Designing a minibinder against a Halobacteriales histone acetyltransferase

A phenylalanine in a loop is the most distinctive residue of this site on a histone acetyltransferase from Halobacteriales. Nearby helices supply a histidine, leucines and alanines, and the loops add an aspartate and accessible backbone. The binder is a 78-residue minibinder. All structures and binding changes here are computed by a model, not measured.

Target sequence: MTRTFRVPIGDPQPTQLCLSDRKLHTATAWFDFDEPQYDPLPVLCGASAFPDRDEPVLIDGHTRAFLAHLAGANELWVHDVTDEDHPLELYADCVAWCERKGITSLADFAGRVVSHETHQRRWIDRCHRVASALAE

Starting binder: MSEKVKEALEVVEEIVENHKNMSEKEIEEKMEELKKKLKKLSKEELFELLIEIANLMSEGGEIAVKIFRVTVFYFKKK

A model of the two together, with the target as the first chain:
């Protein structure tokens, strides 16, 4: 059973290095900044890949999460998907890269909104790094 | 960045940098100046400005959120 709950918006650890300007533009047109509405966003909590991590790890919905932050929300609505079959090694690599780049909260996406093409290229580079790490 | 976006951003930066030394009336006057400039921006120019305002939020706090919300209002109306 997936648990749904609210967390302080500064707590979730992102798993993206940047946001797509195209996705942000589209979402900004429909997002309710006075009363944000979105389905609970998926987080990993206490997953085996993160044994020492207390904060939830956000694995999807970073654009909506960032918009909630920009709206001034104090909390993010999330649901725990740890029991589902997710690529934990990929997300652990994503978190490690986020930490190296100084991305430890949704606020850290300020200054990291890039063209859609750049966002797609960085996704390819990340997949390449994961493949290289697995081959060592 | 268009000249109109640069002019609007200058007003935003002035408010963000100086708000602690401004009275409520002074802030209101600068916000009205900003709104006049926002009315002249296209939807794409308003989006560009929204991104720049988001970049100021670590510095600007609550005033930057207020400016963002005003700018979103104009963005959605275009």
């Amino acid at each position: 059973m997936t648990r749904t709950f609210r967390v302080p918006i500064g707590d979730p650890q992102p798993t993206q290095l940047c946001l797509s300007d195209r996705k942000l533009h589209t979402a900004t047109a429909w997002f309710d900044f006075d009363e944000p509405q979105y389905d609970p966003l998926p987080v990993l909590c206490g997953a085996s890949a993160f044994p020492d991590r207390d904060e939830p790890v956000l694995i999807d919905g970073h654009t909506r999460a960032f918009l909630a932050h920009l709206a001034g929300a104090n909390e993010l609505w999330v649901h725990d998907v740890t029991d589902e079959d997710h690529p934990l090694e990929l997300y652990a690599d994503c978190v490690a890269w986020c930490e190296r780049k100084g991305i430890t909260s949704l606020a850290d996406f300020a200054g990291r909104v890039v063209s859609h093409e750049t966002h797609q290229r960085r996704w390819i580079d990340r997949c390449h790094r994961v493949a290289s790490a697995l081959a060592e | 960045m268009s000249e109109k976006v640069k002019e609007a951003l200058e007003v935003v930066e002035e408010i963000v940098e100086n708000h602690k030394n401004m009275s409520e009336k002074e802030i209101e006057e600068k916000m009205e100046e900003l709104k006049k400039k926002l009315k002249k921006l296209s939807k794409e120019e308003l989006f560009e400005l929204l991104i720049e305002i988001a970049n100021l939020m670590s510095e600007g706090g609550e005033i930057a959120v207020k400016i963002f919300r005003v700018t979103v209002f104009y963005f959605k109306k275009k």

The binder meets the site with its third and fourth helices. Each mutant carries one substitution in the binder and is compared with the running best, initially the starting design.

1. E44A is predicted to impair binding severely. In helix 3, E44 hydrogen bonds to the target's H25, whereas the alanine mutant cannot be placed on the target with confidence. A methyl group offers histidine no hydrogen-bonding partner, which suggests that this polar contact helps position the binder.

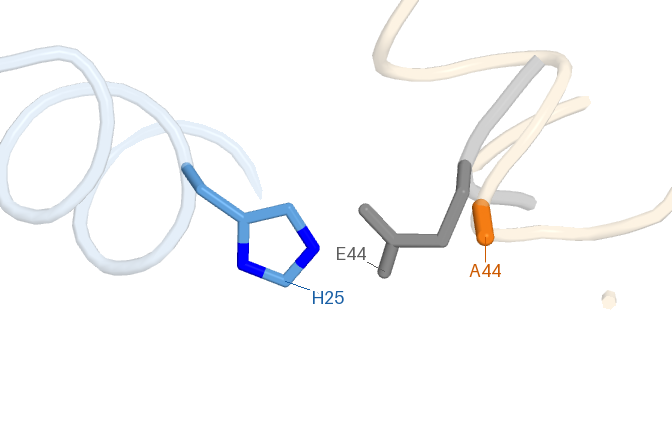
E44A beside target H25, with the old side chain in gray, the new one in orange and target residues in blue. In every panel, a dashed line is a polar contact in that particular model; the discussion ignores those that don't recur across predictions.

2. With M57P, predicted binding is weaker. M57, in helix 3, rests against target L70, while proline makes no consistent contact. Other binder residues adjust: I51 reaches target L24, A54 reaches F66 and N55 forms a backbone hydrogen bond with G111, but F75 leaves A29. Lost hydrophobic packing and proline's tendency to distort helices could both contribute.

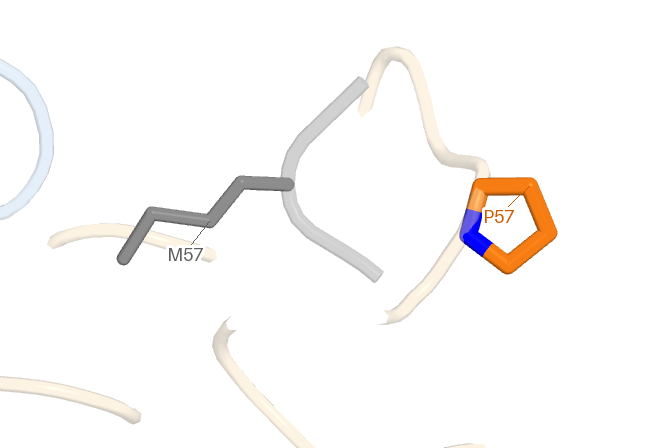
M57P, with the old binder laid onto the new pose and no target residue close enough to draw.

3. I51V is predicted to be harmless, and the starting design stays the running best. Both branched side chains lie against target V113 from helix 3. Binder A54 trades target L70 for a backbone hydrogen bond with G111, N55 moves its hydrogen bond from G111 to R112, and R69 loses its bond to the F33 backbone. These rearrangements appear to balance out.

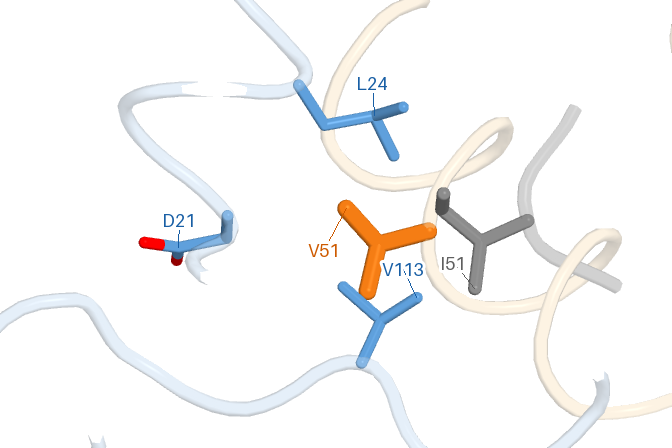
I51V with target D21, L24 and V113.

4. K76R is inferior by the score. K76, in helix 4, lies against target A29 and hydrogen bonds to the F31 backbone. Arginine keeps that bond, adds one to the T28 backbone and leans on F33 instead of A29. Its broader tip may fit less comfortably, though the contacts do not clearly explain the decline.

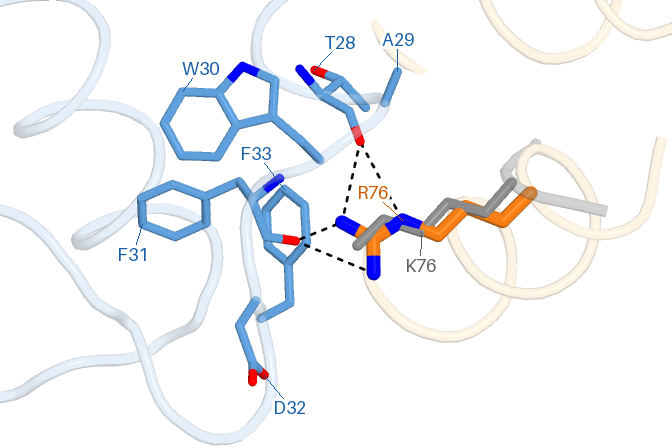
K76R with target residues T28 through F33.

5. Predicted binding is far weaker for F68Q. From helix 4, F68 nestles against target F33 and L70, and with glutamine the model finds no reliable arrangement of the complex. A polar amide is probably a poor replacement for a large nonpolar ring between these hydrophobic partners.

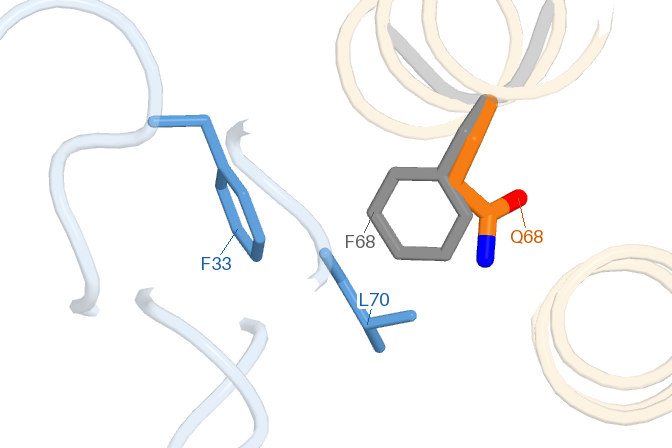
F68Q laid onto the earlier design's pose, with target F33 and L70.

6. I51L is predicted to improve binding and becomes the running best. Leucine contacts target V113, just as isoleucine does, so the gain cannot be traced to a new partner. It branches farther from the backbone than isoleucine or valine, which may suit the pocket or the binder's own helix better.

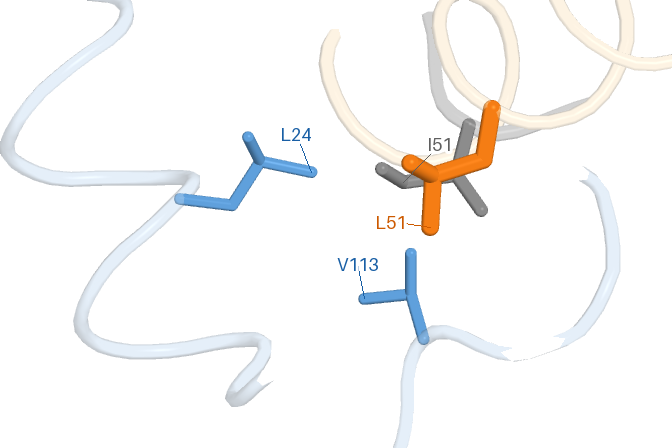
I51L with target L24 and V113.

7. L51R is far inferior by the score, so leucine stays. Arginine only grazes target V113 and the binder shifts, costing R69 its hydrogen bond to the F33 backbone and F75 its contact with H25. A long, charged side chain seems ill suited to a spot that accommodates isoleucine, valine and leucine.

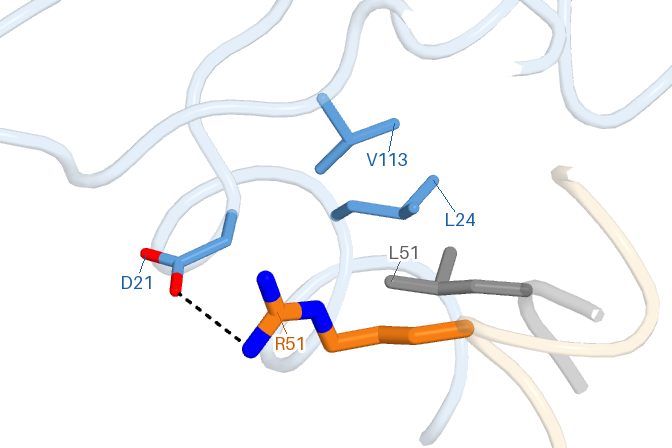
L51R with target D21, L24 and V113.

8. K76R, now on the I51L background, is again predicted to be harmful. This time arginine keeps lysine's packing against target A29 and hydrogen bonds to the backbone of T28 and A29 as well as F31. The contacts do not account for the loss, a reminder that extra hydrogen bonds need not make a better interface.

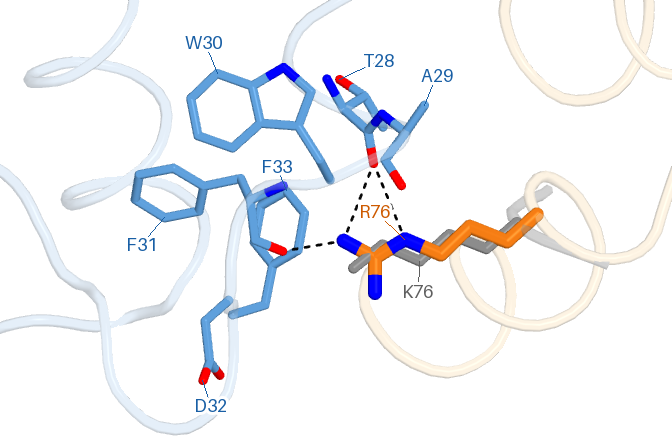
K76R on the I51L background, with target residues T28 through F33.

9. F75Y is predicted to impair binding greatly. F75, in helix 4, covers target H25, T28 and A29. Tyrosine keeps this packing and hydrogen bonds to the side chain and backbone of H25, but binder R69 loses its salt bridge with target D34. The added hydroxyl may be costly to bury, or may nudge the helix out of its preferred position.

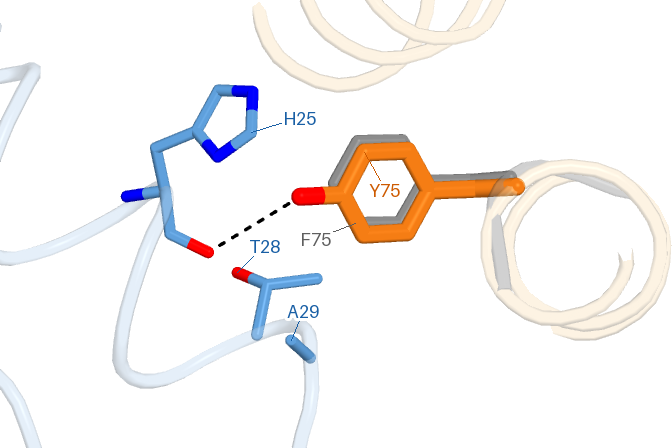
F75Y with target H25, T28 and A29.

10. V65I leaves predicted binding about the same and is not carried forward. Valine in helix 4 sits against target G72, whereas isoleucine only brushes L70, A71 and G72. The extra carbon apparently finds no recess to fill.

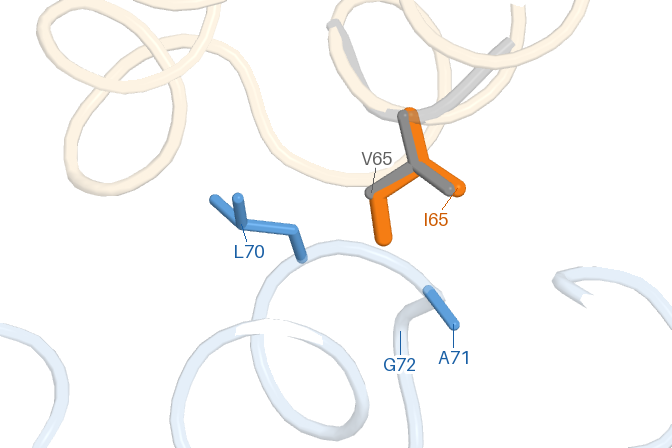
V65I with target L70, A71 and G72.

11. For K76F, predicted binding is much weaker. Lysine packs against target A29 and bonds to the F31 backbone, but the phenylalanine mutant has no dependable docking position. Its ring cannot donate that hydrogen bond. Since arginine can and still fares worse than lysine, a slender shape probably matters too.

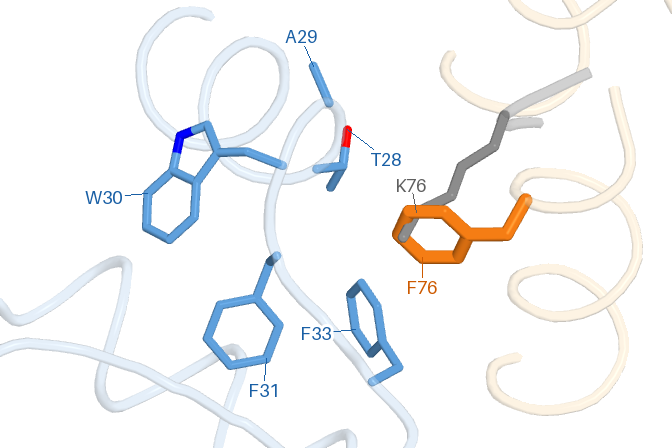
K76F with target T28, A29, W30, F31 and F33.

12. F68H is predicted to be very harmful. Phenylalanine's packing against target F33 and L70 gives way to a complex the model cannot settle. Histidine is aromatic but smaller and more polar, so, taken with F68Q, the result suggests a need for hydrophobic bulk rather than just a ring.

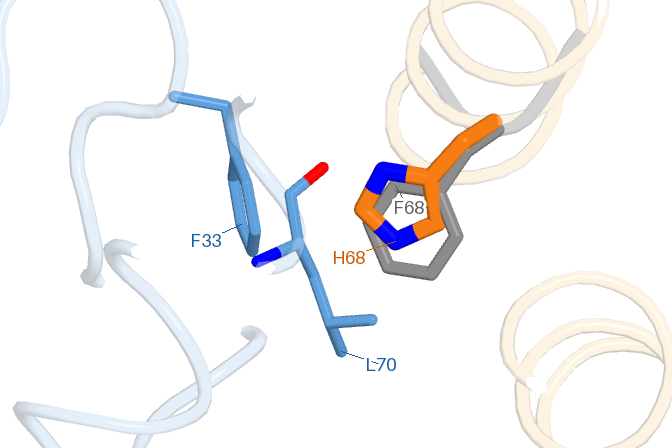
F68H laid onto the earlier design's pose, with target F33 and L70.

13. E48D is essentially neutral by the score, and the running best is unchanged. Neither acid at this helix 3 position touches the target consistently. Shortening the side chain while keeping its charge presumably goes unnoticed at the interface.

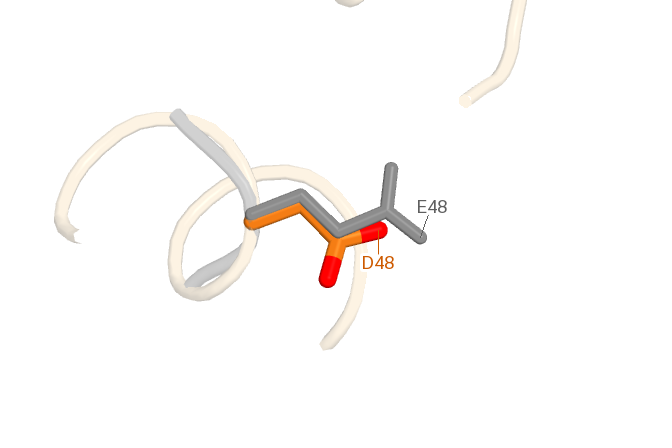
E48D, with no target residue close enough to draw.

14. N55K is superior by the score, making I51L/N55K the running best. Asparagine in helix 3 hydrogen bonds to the backbone of target G111, whereas lysine lies along A110 and G111. Binder K76 also gains contact with target F33. Lysine's long carbon stem may cover this loop of small residues better than a short amide does.

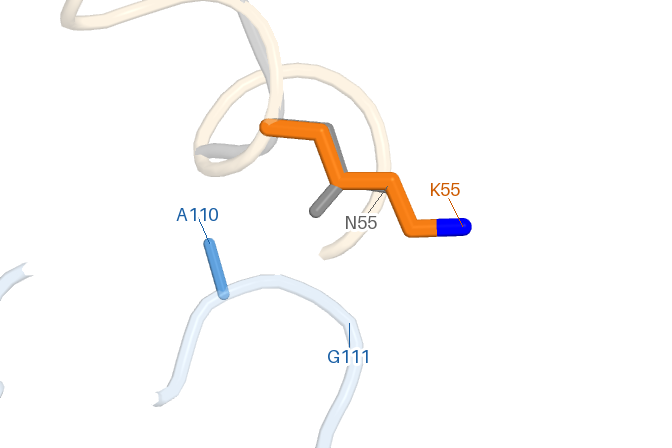
N55K with target A110 and G111.

15. K43H makes little difference to predicted binding and is set aside. Lysine in helix 3 packs against target H25, and histidine does likewise while adding a hydrogen bond to it. That bond may simply repay the cost of giving up bonds to water.

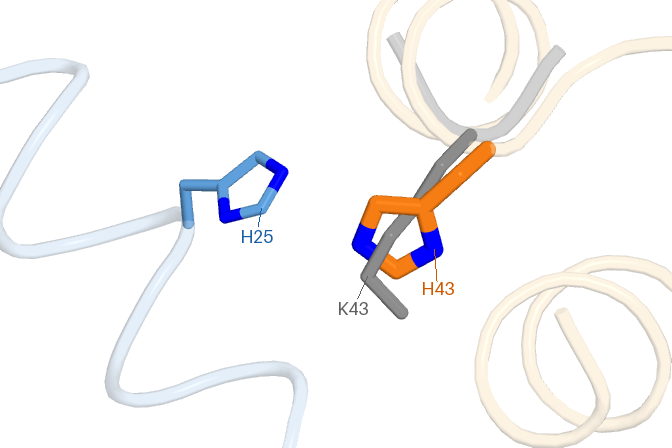
K43H with target H25.

16. S58P is predicted to be harmless, though it is not kept. Neither serine nor proline has a lasting contact with the target from this helix 3 position. The contrast with neighbouring M57P suggests that proline is easier to tolerate where it displaces no packing residue.

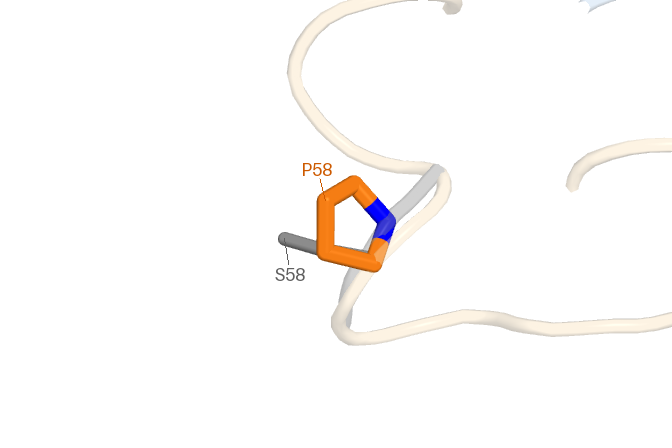
S58P, with no target residue close enough to draw.

17. V72R is predicted to impair binding sharply. V72, in helix 4, rests on target F33, and the arginine mutant yields no trustworthy binding position. A large, charged group probably cannot fit where the helix runs close to that ring.

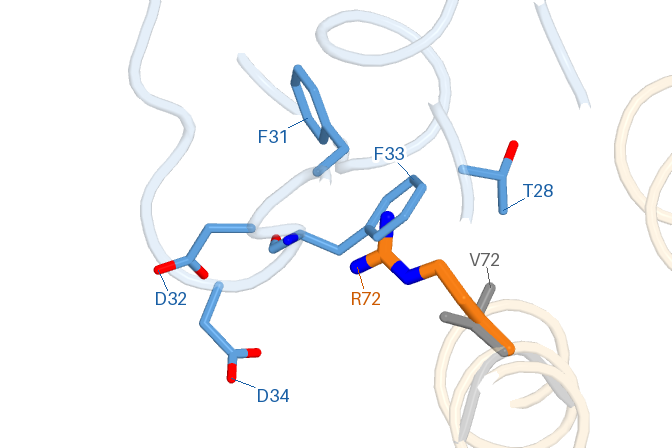
V72R laid onto the earlier design's pose, with target T28 and F31 through D34.

18. R69K is predicted to be helpful, and I51L/N55K/R69K becomes the running best. Arginine in helix 4 hydrogen bonds to the backbone of target F33 and A71 and forms a salt bridge with D34. Lysine keeps the backbone bonds and packs against both residues, although the salt bridge disappears and binder K76 leaves F33. Closer packing appears to outweigh the ion pair.

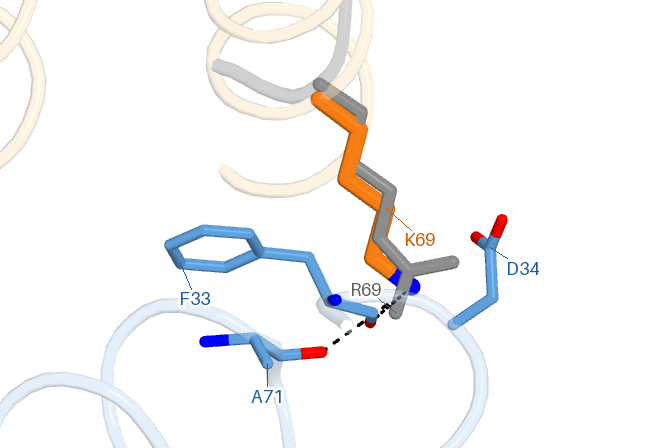
R69K with target F33, D34 and A71.

19. Predicted binding barely changes with V72A, so valine is retained. Alanine still touches target F33, and binder K76 regains contact with that ring. Together with V72R, this suggests that the position needs a compact nonpolar residue, but not specifically valine.

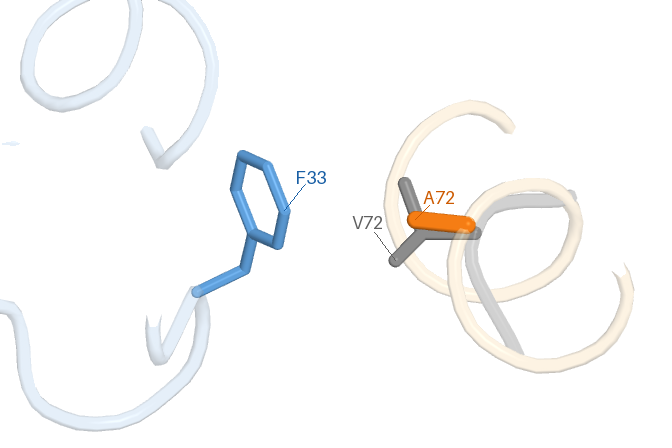
V72A with target F33.

The best design overall is I51L/N55K/R69K. Its modelled interface is confident, and its predicted binding is far stronger than that of the starting design.

Final binder: MSEKVKEALEVVEEIVENHKNMSEKEIEEKMEELKKKLKKLSKEELFELLLEIAKLMSEGGEIAVKIFKVTVFYFKKK

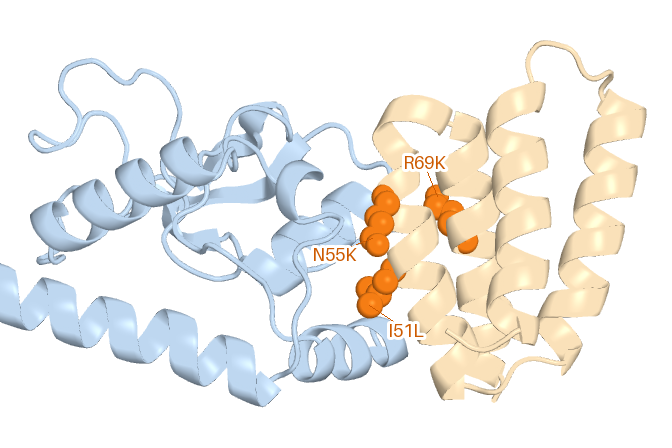
The whole final complex, with the target in pale blue, the binder in pale orange and side chains that differ from the start as orange spheres.

The predictions favor a hydrophobic centre built around target F33 and L70, with phenylalanine at binder position 68, a small nonpolar residue at 72 and methionine rather than proline at 57. Against target V113, leucine is the preferred residue at 51. Around target H25, they favor glutamate at 44 as a hydrogen-bonding partner and phenylalanine at 75 for packing. Binder F47 and A54 also pack against the target, but remain untested.

Along the target's loops, the predictions favor lysine: at binder position 55 against A110 and G111, at 69 for the backbone of F33 and A71, and at 76 for the backbone of F31. Positions 43, 48, 58 and 65 tolerate the substitutions tried. The changes to avoid are polar residues at 68, arginine at 51 or 72, tyrosine at 75, bulkier side chains at 76 and removal of the carboxylate at 44. Throughout, an added hydrogen bond is no guarantee of stronger predicted binding.